# Side-chain swaps in a minibinder against a DUF4268 protein

Target, a DUF4268 domain-containing protein from Crocinitomicaceae: MLSKEERKLMNQVFWTRFKEQAGIFKGENGNKINWVNYPTRLKPLYIRLTVDKTCARFSIEIQDKDEGIRDIIWEQMIELKKVLETEMGTYGEWEKIQFNLSNQPISRISWIKEDINIYHKEDHQKAYDFLIDTLRRFDRFYNTYGDILIGLVK

Starting binder, 73 residues: MKKEEEENEEEIEFELEKIENYVEEIVDLMEVLKSGELSEEDREEIIDAIEELFFNIEEAFEELEELEEEMEQ

A model of the two together, with the target as the first chain:
């Protein structure tokens, strides 16, 4: 069992190496992208990457205190569901109402790679491959359809 | 040129808004910690989440520095 300091260091190493590997890829339009902190250009819309002791998760999160704004974006995502899942290559987990750690309501759509433990170095490359592939697929989708979402919320 | 300038300005605004949102998340999580109704394991999870938000804020500041450098060139 790793100490708290060892876990923190391993998390730091994991994300540093992820950033290095992801950094060799450009966006669909040839632009440089901060893959760790994907720029959706839409305030309520976040791309969140998590890796814990069980899985790697890519999430599209809709966070805004205004339920109306969350619903407008959610409904547009539902209209785009077929093209999104086609680009991502498989079905996502669609959660219209989920609660974050502070018990604030969010909407979330996720893709998950099972059997990944961030504290097992042998799992790291599988996690990097999953996250990078998923981010690049999302970027292709978002370059085609992102302006529709951005136009909904001014 | 003008198109690129407008896109960079929009990206700067977006990064600033991300930082504001991360700060709001940190405040919300600190309120959960102050409730005093958490197990030790849950408290550690909340603290880890706050530390991750600080990392995200640092990443957003790095992006801002890169965008500002691009506008100067």
């Amino acid at each position: 069992m790793l100490s708290k300091e060892e876990r923190k260091l391993m998390n730091q190493v994991f994300w540093t190496r992820f950033k290095e590997q992801a950094g060799i890829f450009k966006g669909e339009n040839g632009n440089k992208i901060n893959w760790v902190n994907y720029p959706t250009r839409l305030k309520p819309l976040y791309i969140r990457l998590t890796v814990d002791k069980t899985c790697a998760r890519f999430s599209i999160e809709i966070q805004d205190k205004d339920e109306g704004i969350r619903d407008i974006i959610w409904e547009q995502m539902i209209e785009l569901k077929k093209v999104l899942e086609t680009e991502m290559g498989t079905y996502g987990e669609w959660e219209k109402i989920q609660f974050n750690l502070s018990n604030q309501p969010i909407s979330r759509i996720s893709w998950i790679k099972e059997d990944i433990n961030i504290y097992h170095k042998e799992d790291h490359q599988k996690a990097y491959d999953f996250l990078i592939d998923t981010l690049r697929r999302f970027d292709r989708f978002y370059n085609t359809y992102g302006d529709i979402l951005i136009g909904l919320v001014k | 040129m003008k198109k690129e300038e407008e896109e960079n300005e929009e990206e700067i605004e977006f990064e600033l808004e991300k930082i504001e949102n991360y700060v709001e998340e940190i405040v919300d999580l600190m309120e959960v910690l102050k409730s005093g109704e958490l197990s030790e394991e849950d408290r550690e999870e909340i603290i880890d989440a706050i530390e991750e938000l600080f990392f995200n804020i640092e990443e957003a500041f790095e992006e801002l520095e890169e965008l500002e450098e691009e506008m100067e060139q």

The target site combines helical residues (Lys8, Lys19), strand residues (Tyr46, Arg48) and loops around Asn37 and Leu101. Binder helix 1 lies along target Arg41, Lys43, Tyr46 and Arg48, while helix 2 meets target Val36 and Asn37 and pairs glutamates with target Lys8, Lys19 and Lys32.

All structures and binding outcomes here are computed, not measured. Each mutant is built on and compared with the template, the best design up to that point.

## 1. p.Leu29Ser

The helix 1 swap p.Leu29Ser is predicted to be tolerated. Leucine packs against target Leu101 and Ser102, whereas serine hydrogen-bonds to Ser102, and binder Glu25 gains a backbone hydrogen bond with that residue. Polar contacts may offset the lost packing. The template keeps Leu29.

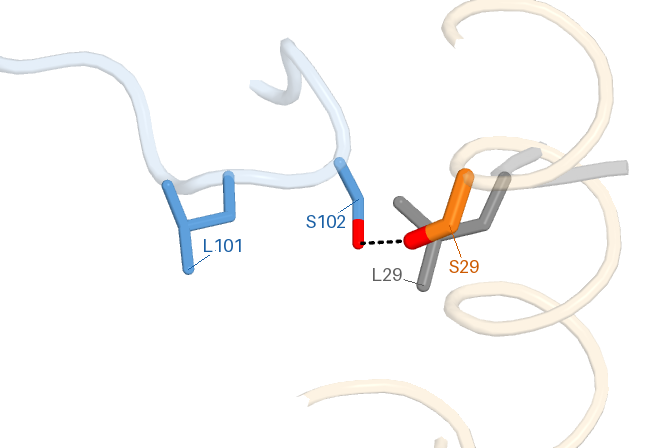
p.Leu29Ser beside target Leu101 and Ser102, with the old side chain gray, the new one orange and target residues blue. These views use one predicted model apiece and draw its polar contacts as dashes; the text counts only contacts that most of the models share.

## 2. p.Glu59Lys

With p.Glu59Lys in helix 2, the binder is predicted to bind more weakly. Glutamate forms a salt bridge with target Lys19, while the lysine cannot be placed reliably. Repulsion from Lys19 is a plausible but uncertain cause. Glu59 stays.

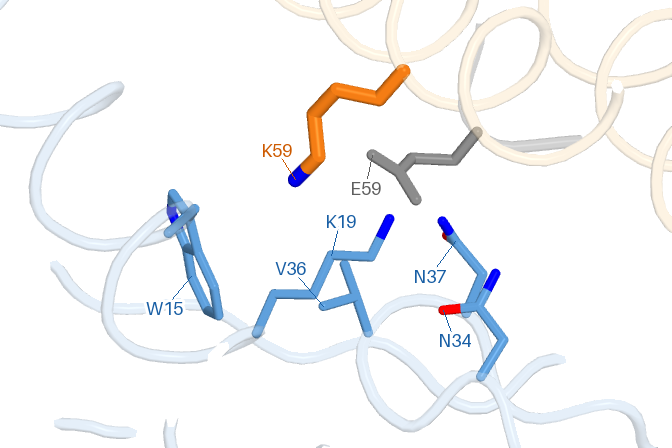
p.Glu59Lys with target Trp15, Lys19, Asn34, Val36 and Asn37.

## 3. p.Ile47Glu

The helix 2 swap p.Ile47Glu is predicted to be advantageous. Isoleucine has no stable contact with the target, but glutamate rests against target Lys4 and forms salt bridges with Lys4 and Arg7. Binder Glu44 also settles against Arg7. Matching this basic patch with an acid probably explains the gain, and the mutant becomes the template.

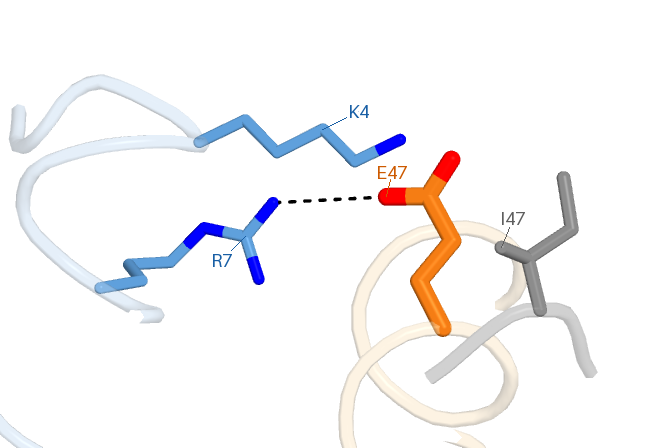
p.Ile47Glu with target Lys4 and Arg7.

## 4. p.Ala60Leu

Adding p.Ala60Leu in helix 2 gives a better predicted binder. Alanine only grazes target Asn37, whereas leucine is long enough to pack against it. Binder Lys18 gains a hydrogen bond to the backbone of target Tyr38, and binder Glu63 one to target Asn34, although some helix 1 contacts lapse. A closer fit to this loop is the likely benefit. Leu60 joins Glu47 in the template.

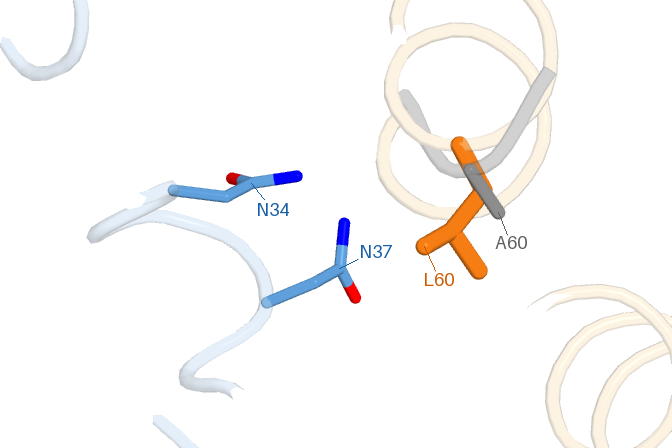
p.Ala60Leu with target Asn34 and Asn37.

## 5. p.Glu47Ser and p.Glu63His

Together, p.Glu47Ser and p.Glu63His in helix 2 are predicted to be damaging. Serine scarcely reaches target Lys4 and forfeits the salt bridges to Lys4 and Arg7. Histidine still lies against target Asn34 but loses the hydrogen bond. The lost charge pairing fits mutant 3, though either swap could contribute. Neither is kept.

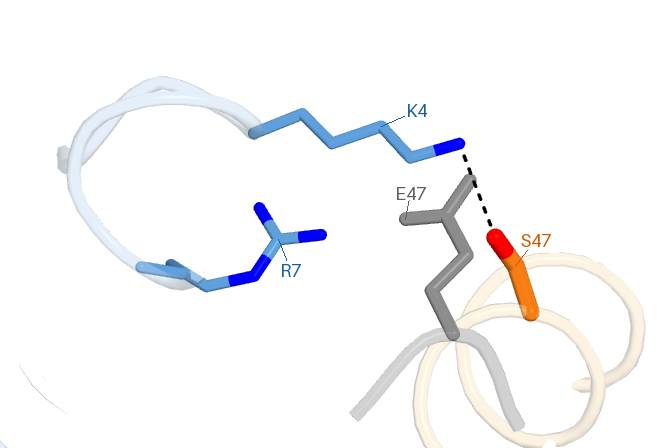
p.Glu47Ser with target Lys4 and Arg7.

## 6. p.Lys18Met

Predicted binding is essentially unchanged by p.Lys18Met in helix 1. Lysine hydrogen-bonds to the backbone of target Asn37 and Tyr38. Methionine has no amino group to do so and instead packs against target Asn37 and Tyr46, apparently an even exchange. Lys18 remains.

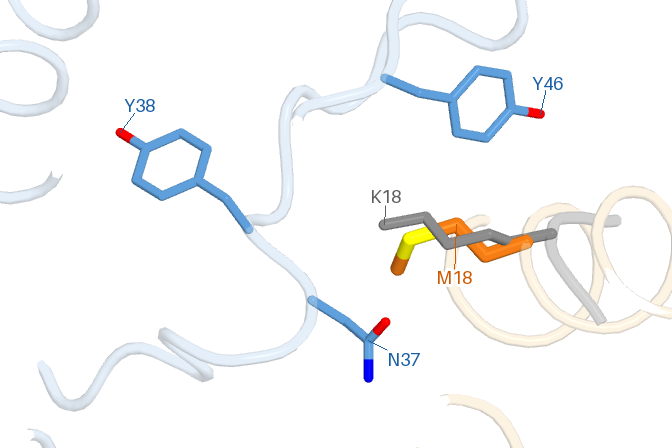
p.Lys18Met with target Asn37, Tyr38 and Tyr46.

## 7. p.Phe14Met

Also in helix 1, p.Phe14Met is predicted to be tolerated. Phenylalanine lies against target Arg41 and Lys43, and methionine preserves this packing while adding Leu42. Nonpolar bulk seems sufficient without an aromatic ring. The template retains Phe14.

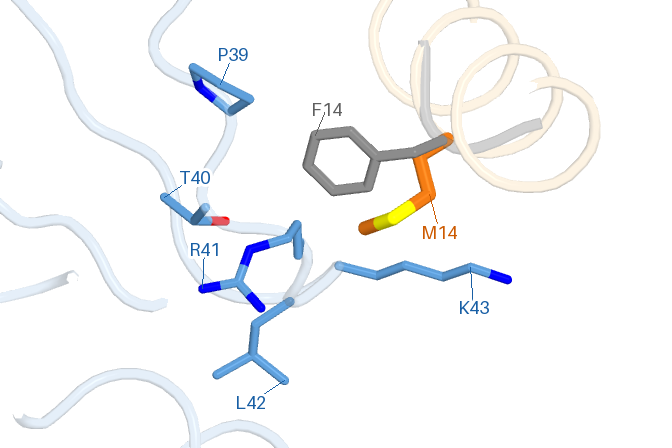
p.Phe14Met with target Pro39, Thr40, Arg41, Leu42 and Lys43.

## 8. p.Glu51Arg and p.Leu60Met

The mutant carrying p.Glu51Arg and p.Leu60Met in helix 2 is a poorer predicted binder. Arginine packs against target Lys8 as glutamate does, but brings positive charge close to it. Methionine maintains leucine's contact with target Asn37. Repulsion is the more evident explanation, although the swaps are not separated here. Both are dropped.

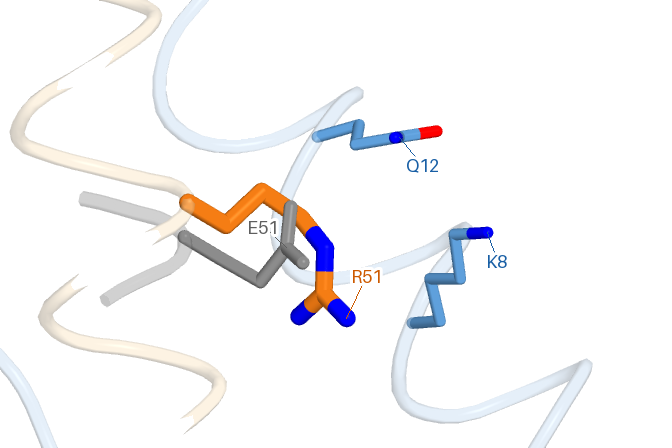
p.Glu51Arg with target Lys8 and Gln12.

## 9. p.Glu51Ala

The swap p.Glu51Ala is predicted to be tolerated. Alanine gives up the packing against target Lys8 and only brushes target Asn11. Glutamate therefore appears to contribute little here in this template, which nonetheless keeps it.

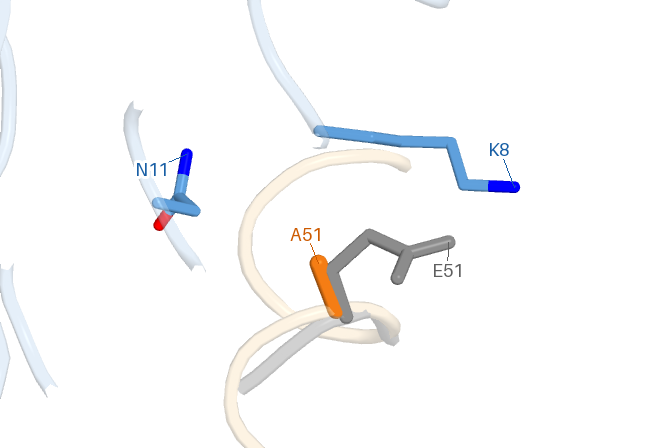
p.Glu51Ala with target Lys8 and Asn11.

## 10. p.Glu10Asp

Shortening a helix 1 acid through p.Glu10Asp leaves predicted binding about the same. Neither side chain holds a lasting contact with the target, and the charge is conserved. Glu10 stays.

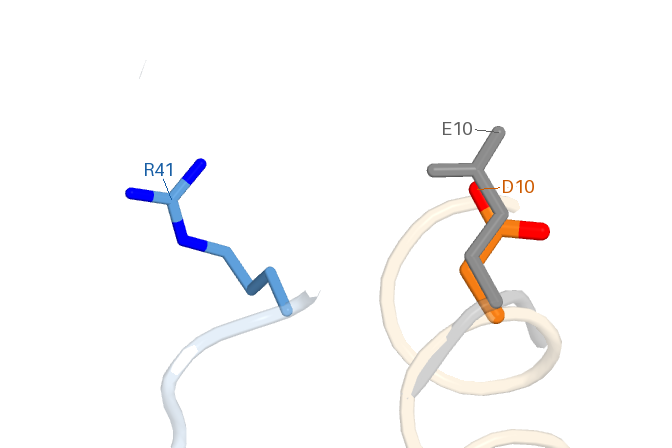
p.Glu10Asp with target Arg41.

## 11. p.Glu7Ile

Near the start of helix 1, p.Glu7Ile is predicted to be neutral. Neither residue engages the target, which probably explains why exchanging an acid for a hydrophobic side chain matters so little. The swap is not adopted.

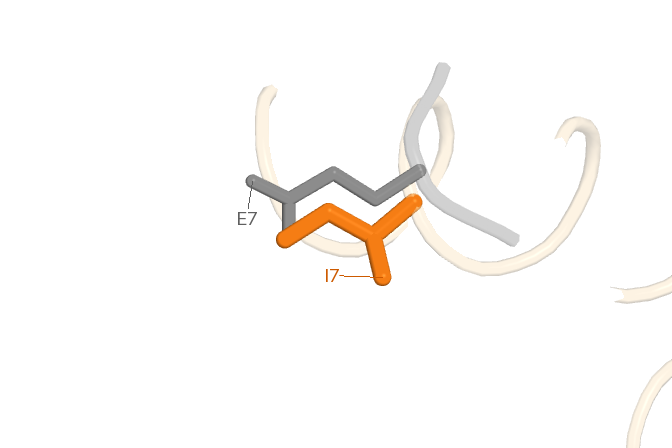
p.Glu7Ile, with no target residue near enough to draw.

## 12. p.Glu25Arg

The helix 1 charge reversal p.Glu25Arg is predicted to be tolerated. Glutamate pairs with target Arg48. Arginine sits close to that like charge but forms its own salt bridge with target Glu61, while binder Tyr22 gains packing and a hydrogen bond with Arg48. These alternatives may compensate for the lost pair. The template keeps Glu25.

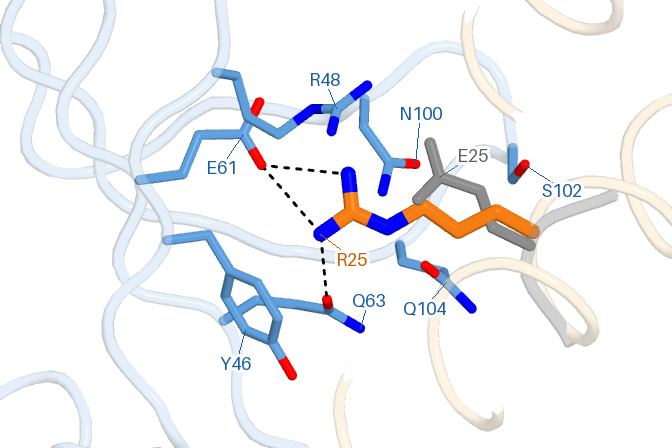
p.Glu25Arg with target Tyr46, Arg48, Glu61, Gln63, Asn100, Ser102 and Gln104.

## 13. p.Glu51Lys

The p.Glu51Lys mutant is predicted to bind more weakly. Packing against target Lys8 gives way to a close approach of like charges, and binder Glu47 loses its salt bridge to target Arg7. Since alanine is tolerated here, the added positive charge is a likelier cause than the missing glutamate, in line with mutant 8. Glu51 is retained.

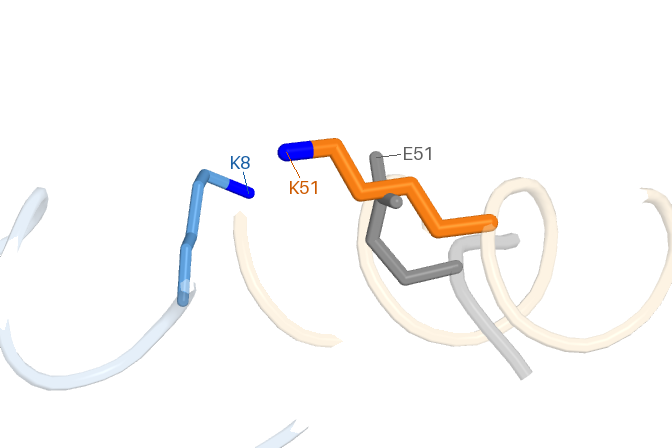
p.Glu51Lys with target Lys8.

## 14. p.Ala49Leu

In helix 2, p.Ala49Leu makes no appreciable difference to predicted binding. Alanine has marginal contact with target Leu101, and leucine merely skims Leu101 and Arg48. The extra bulk seems to find no snug fit, and Ala49 remains.

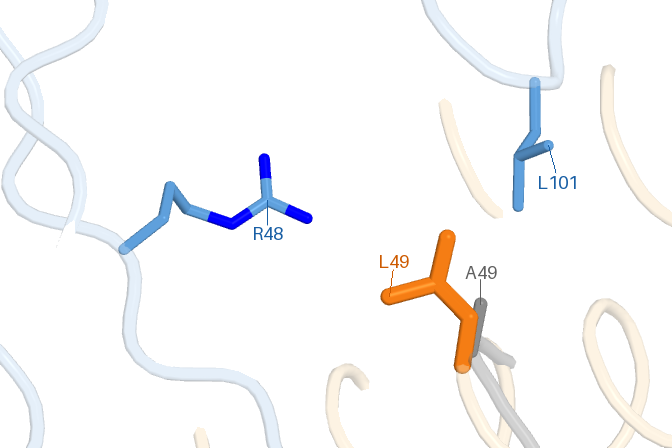
p.Ala49Leu with target Arg48 and Leu101.

## 15. p.Ala49Ile and p.Glu63Ala

Combining p.Ala49Ile with p.Glu63Ala is predicted to be damaging. Isoleucine packs against target Leu101, but binder Leu29 loses contact with neighbouring target Ser102. Alanine at 63 surrenders the hydrogen bond and most of the contact with target Asn34. Mutant 5 also loses that bond, yet neither mutant isolates position 63. The template is unchanged.

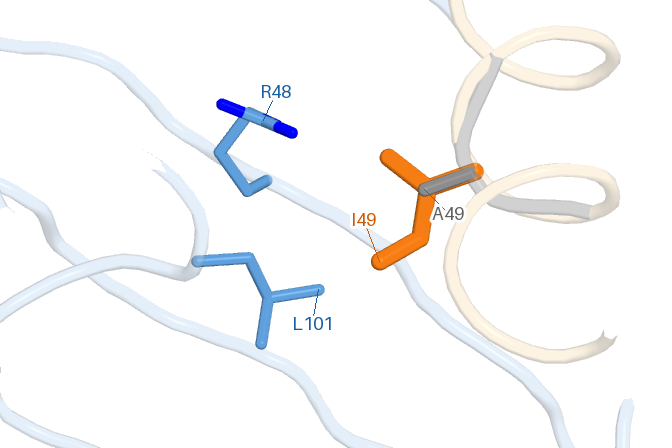
p.Ala49Ile with target Arg48 and Leu101.

## 16. p.Leu60Arg

With p.Leu60Arg, the design is predicted to bind much more weakly. Arginine replaces leucine's packing on target Asn37 with a hydrogen bond to its backbone. Binder Lys18 loses its bond to target Tyr38, and binder Asn21 its packing on target Tyr46. Despite new hydrogen bonds elsewhere, a long, charged side chain appears to suit this loop far less than a nonpolar one. Leu60 stays.

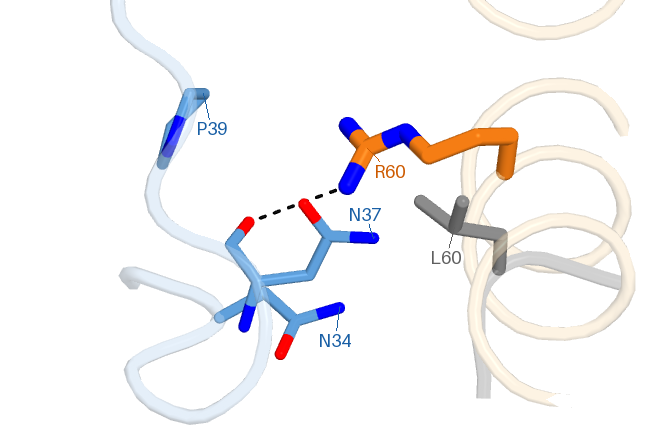
p.Leu60Arg with target Asn34, Asn37 and Pro39.

## 17. p.Glu62Ala

The helix 2 swap p.Glu62Ala is predicted to be tolerated. It removes a salt bridge to target Lys19, and alanine makes no replacement contact. The bridge may be dispensable because binder Glu59 also pairs with Lys19. The template retains Glu62.

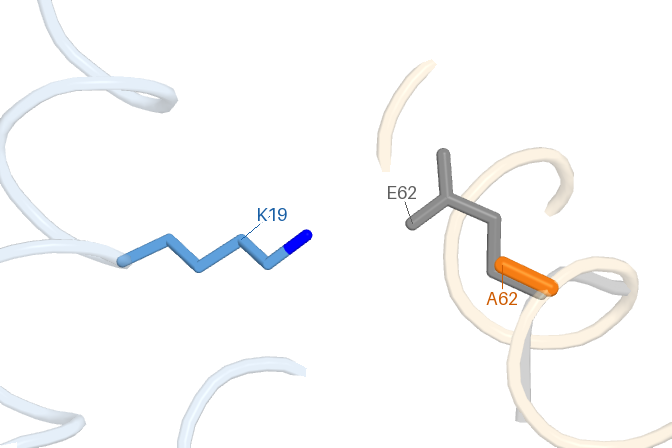
p.Glu62Ala with target Lys19.

## 18. p.Phe55Ile and p.Glu59Asn

The helix 2 pair p.Phe55Ile and p.Glu59Asn is predicted to be advantageous. Phenylalanine packs against target Trp15, Thr16 and Val36, while the smaller isoleucine keeps Trp15 and shifts to Asn11 and Gln12. Asparagine gives up the salt bridge to target Lys19, stays against Val36 and hydrogen-bonds to target Asn34 and Asn37.

Elsewhere, binder Glu51 gains a hydrogen bond to target Gln12, while the binder's Glu47 loses its bridge to target Lys4 and its Glu63 the bond to target Asn34. Helix 2 may be better seated, but neither swap can be credited alone. The result suggests that mutant 2 suffers more from its positive charge than from the lost bridge. Both swaps enter the template.

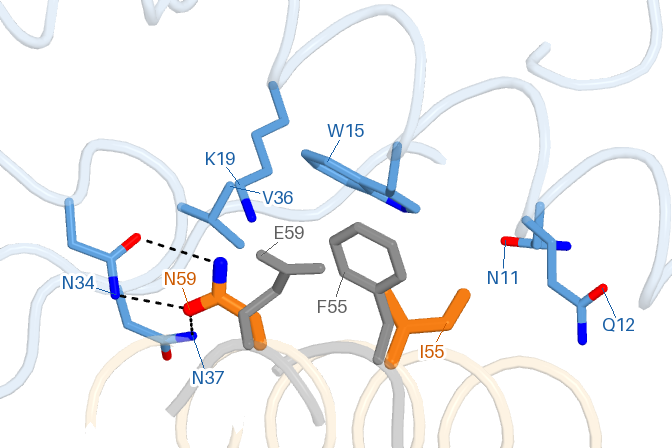
p.Phe55Ile and p.Glu59Asn with target Asn11, Gln12, Trp15, Lys19, Asn34, Val36 and Asn37.

## The resulting design

The best design carries p.Ile47Glu, p.Phe55Ile, p.Glu59Asn and p.Ala60Leu, all in helix 2. It is a far better predicted binder than the starting design, and its interface is modelled with confidence.

Final binder: MKKEEEENEEEIEFELEKIENYVEEIVDLMEVLKSGELSEEDREEIEDAIEELFINIENLFEELEELEEEMEQ

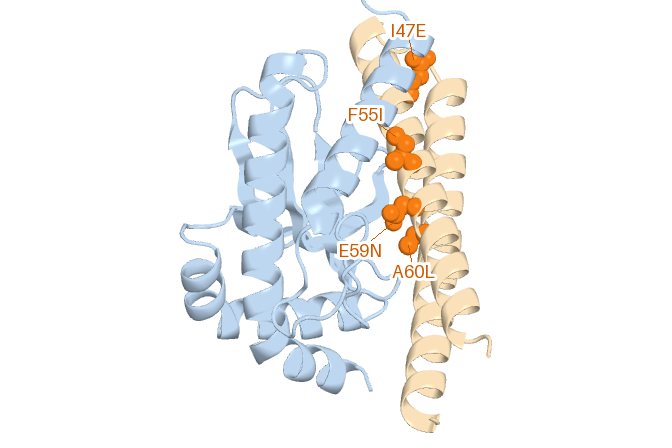
The whole final complex, with the target pale blue, the binder pale orange and side chains that differ from the start as orange spheres.

## What the predictions favor for this target

The predictions favor an acidic helix 2 opposite the target's basic residues. Glutamate at binder position 47 is the best-supported case, joining binder Glu44 and Asp48 around target Arg7. Further along, they favor nonpolar packing from Leu60 against target Asn37. They also favor the combination of Ile55, against target Trp15, and Asn59, whose neutral amide bonds to target Asn34 and Asn37.

Helix 1 supplies the rest of the main interface, with binder Asn21 and Tyr22 against target Tyr46, although neither is tested by a swap. It accepts phenylalanine or methionine at 14, lysine or methionine at 18, glutamate or arginine at 25, and leucine or serine at 29. The swaps at binder positions 7 and 10, which lack stable target contacts, offer no predicted gain.

The chief thing to avoid is positive charge at binder position 51 beside target Lys8, at 59 near target Lys19, and especially arginine at 60 against the target's Asn37 loop. Removing an acid can be tolerated, as at 51 or 62, but among the reversals tried only the one at 25 is accommodated, where the target offers an acidic partner.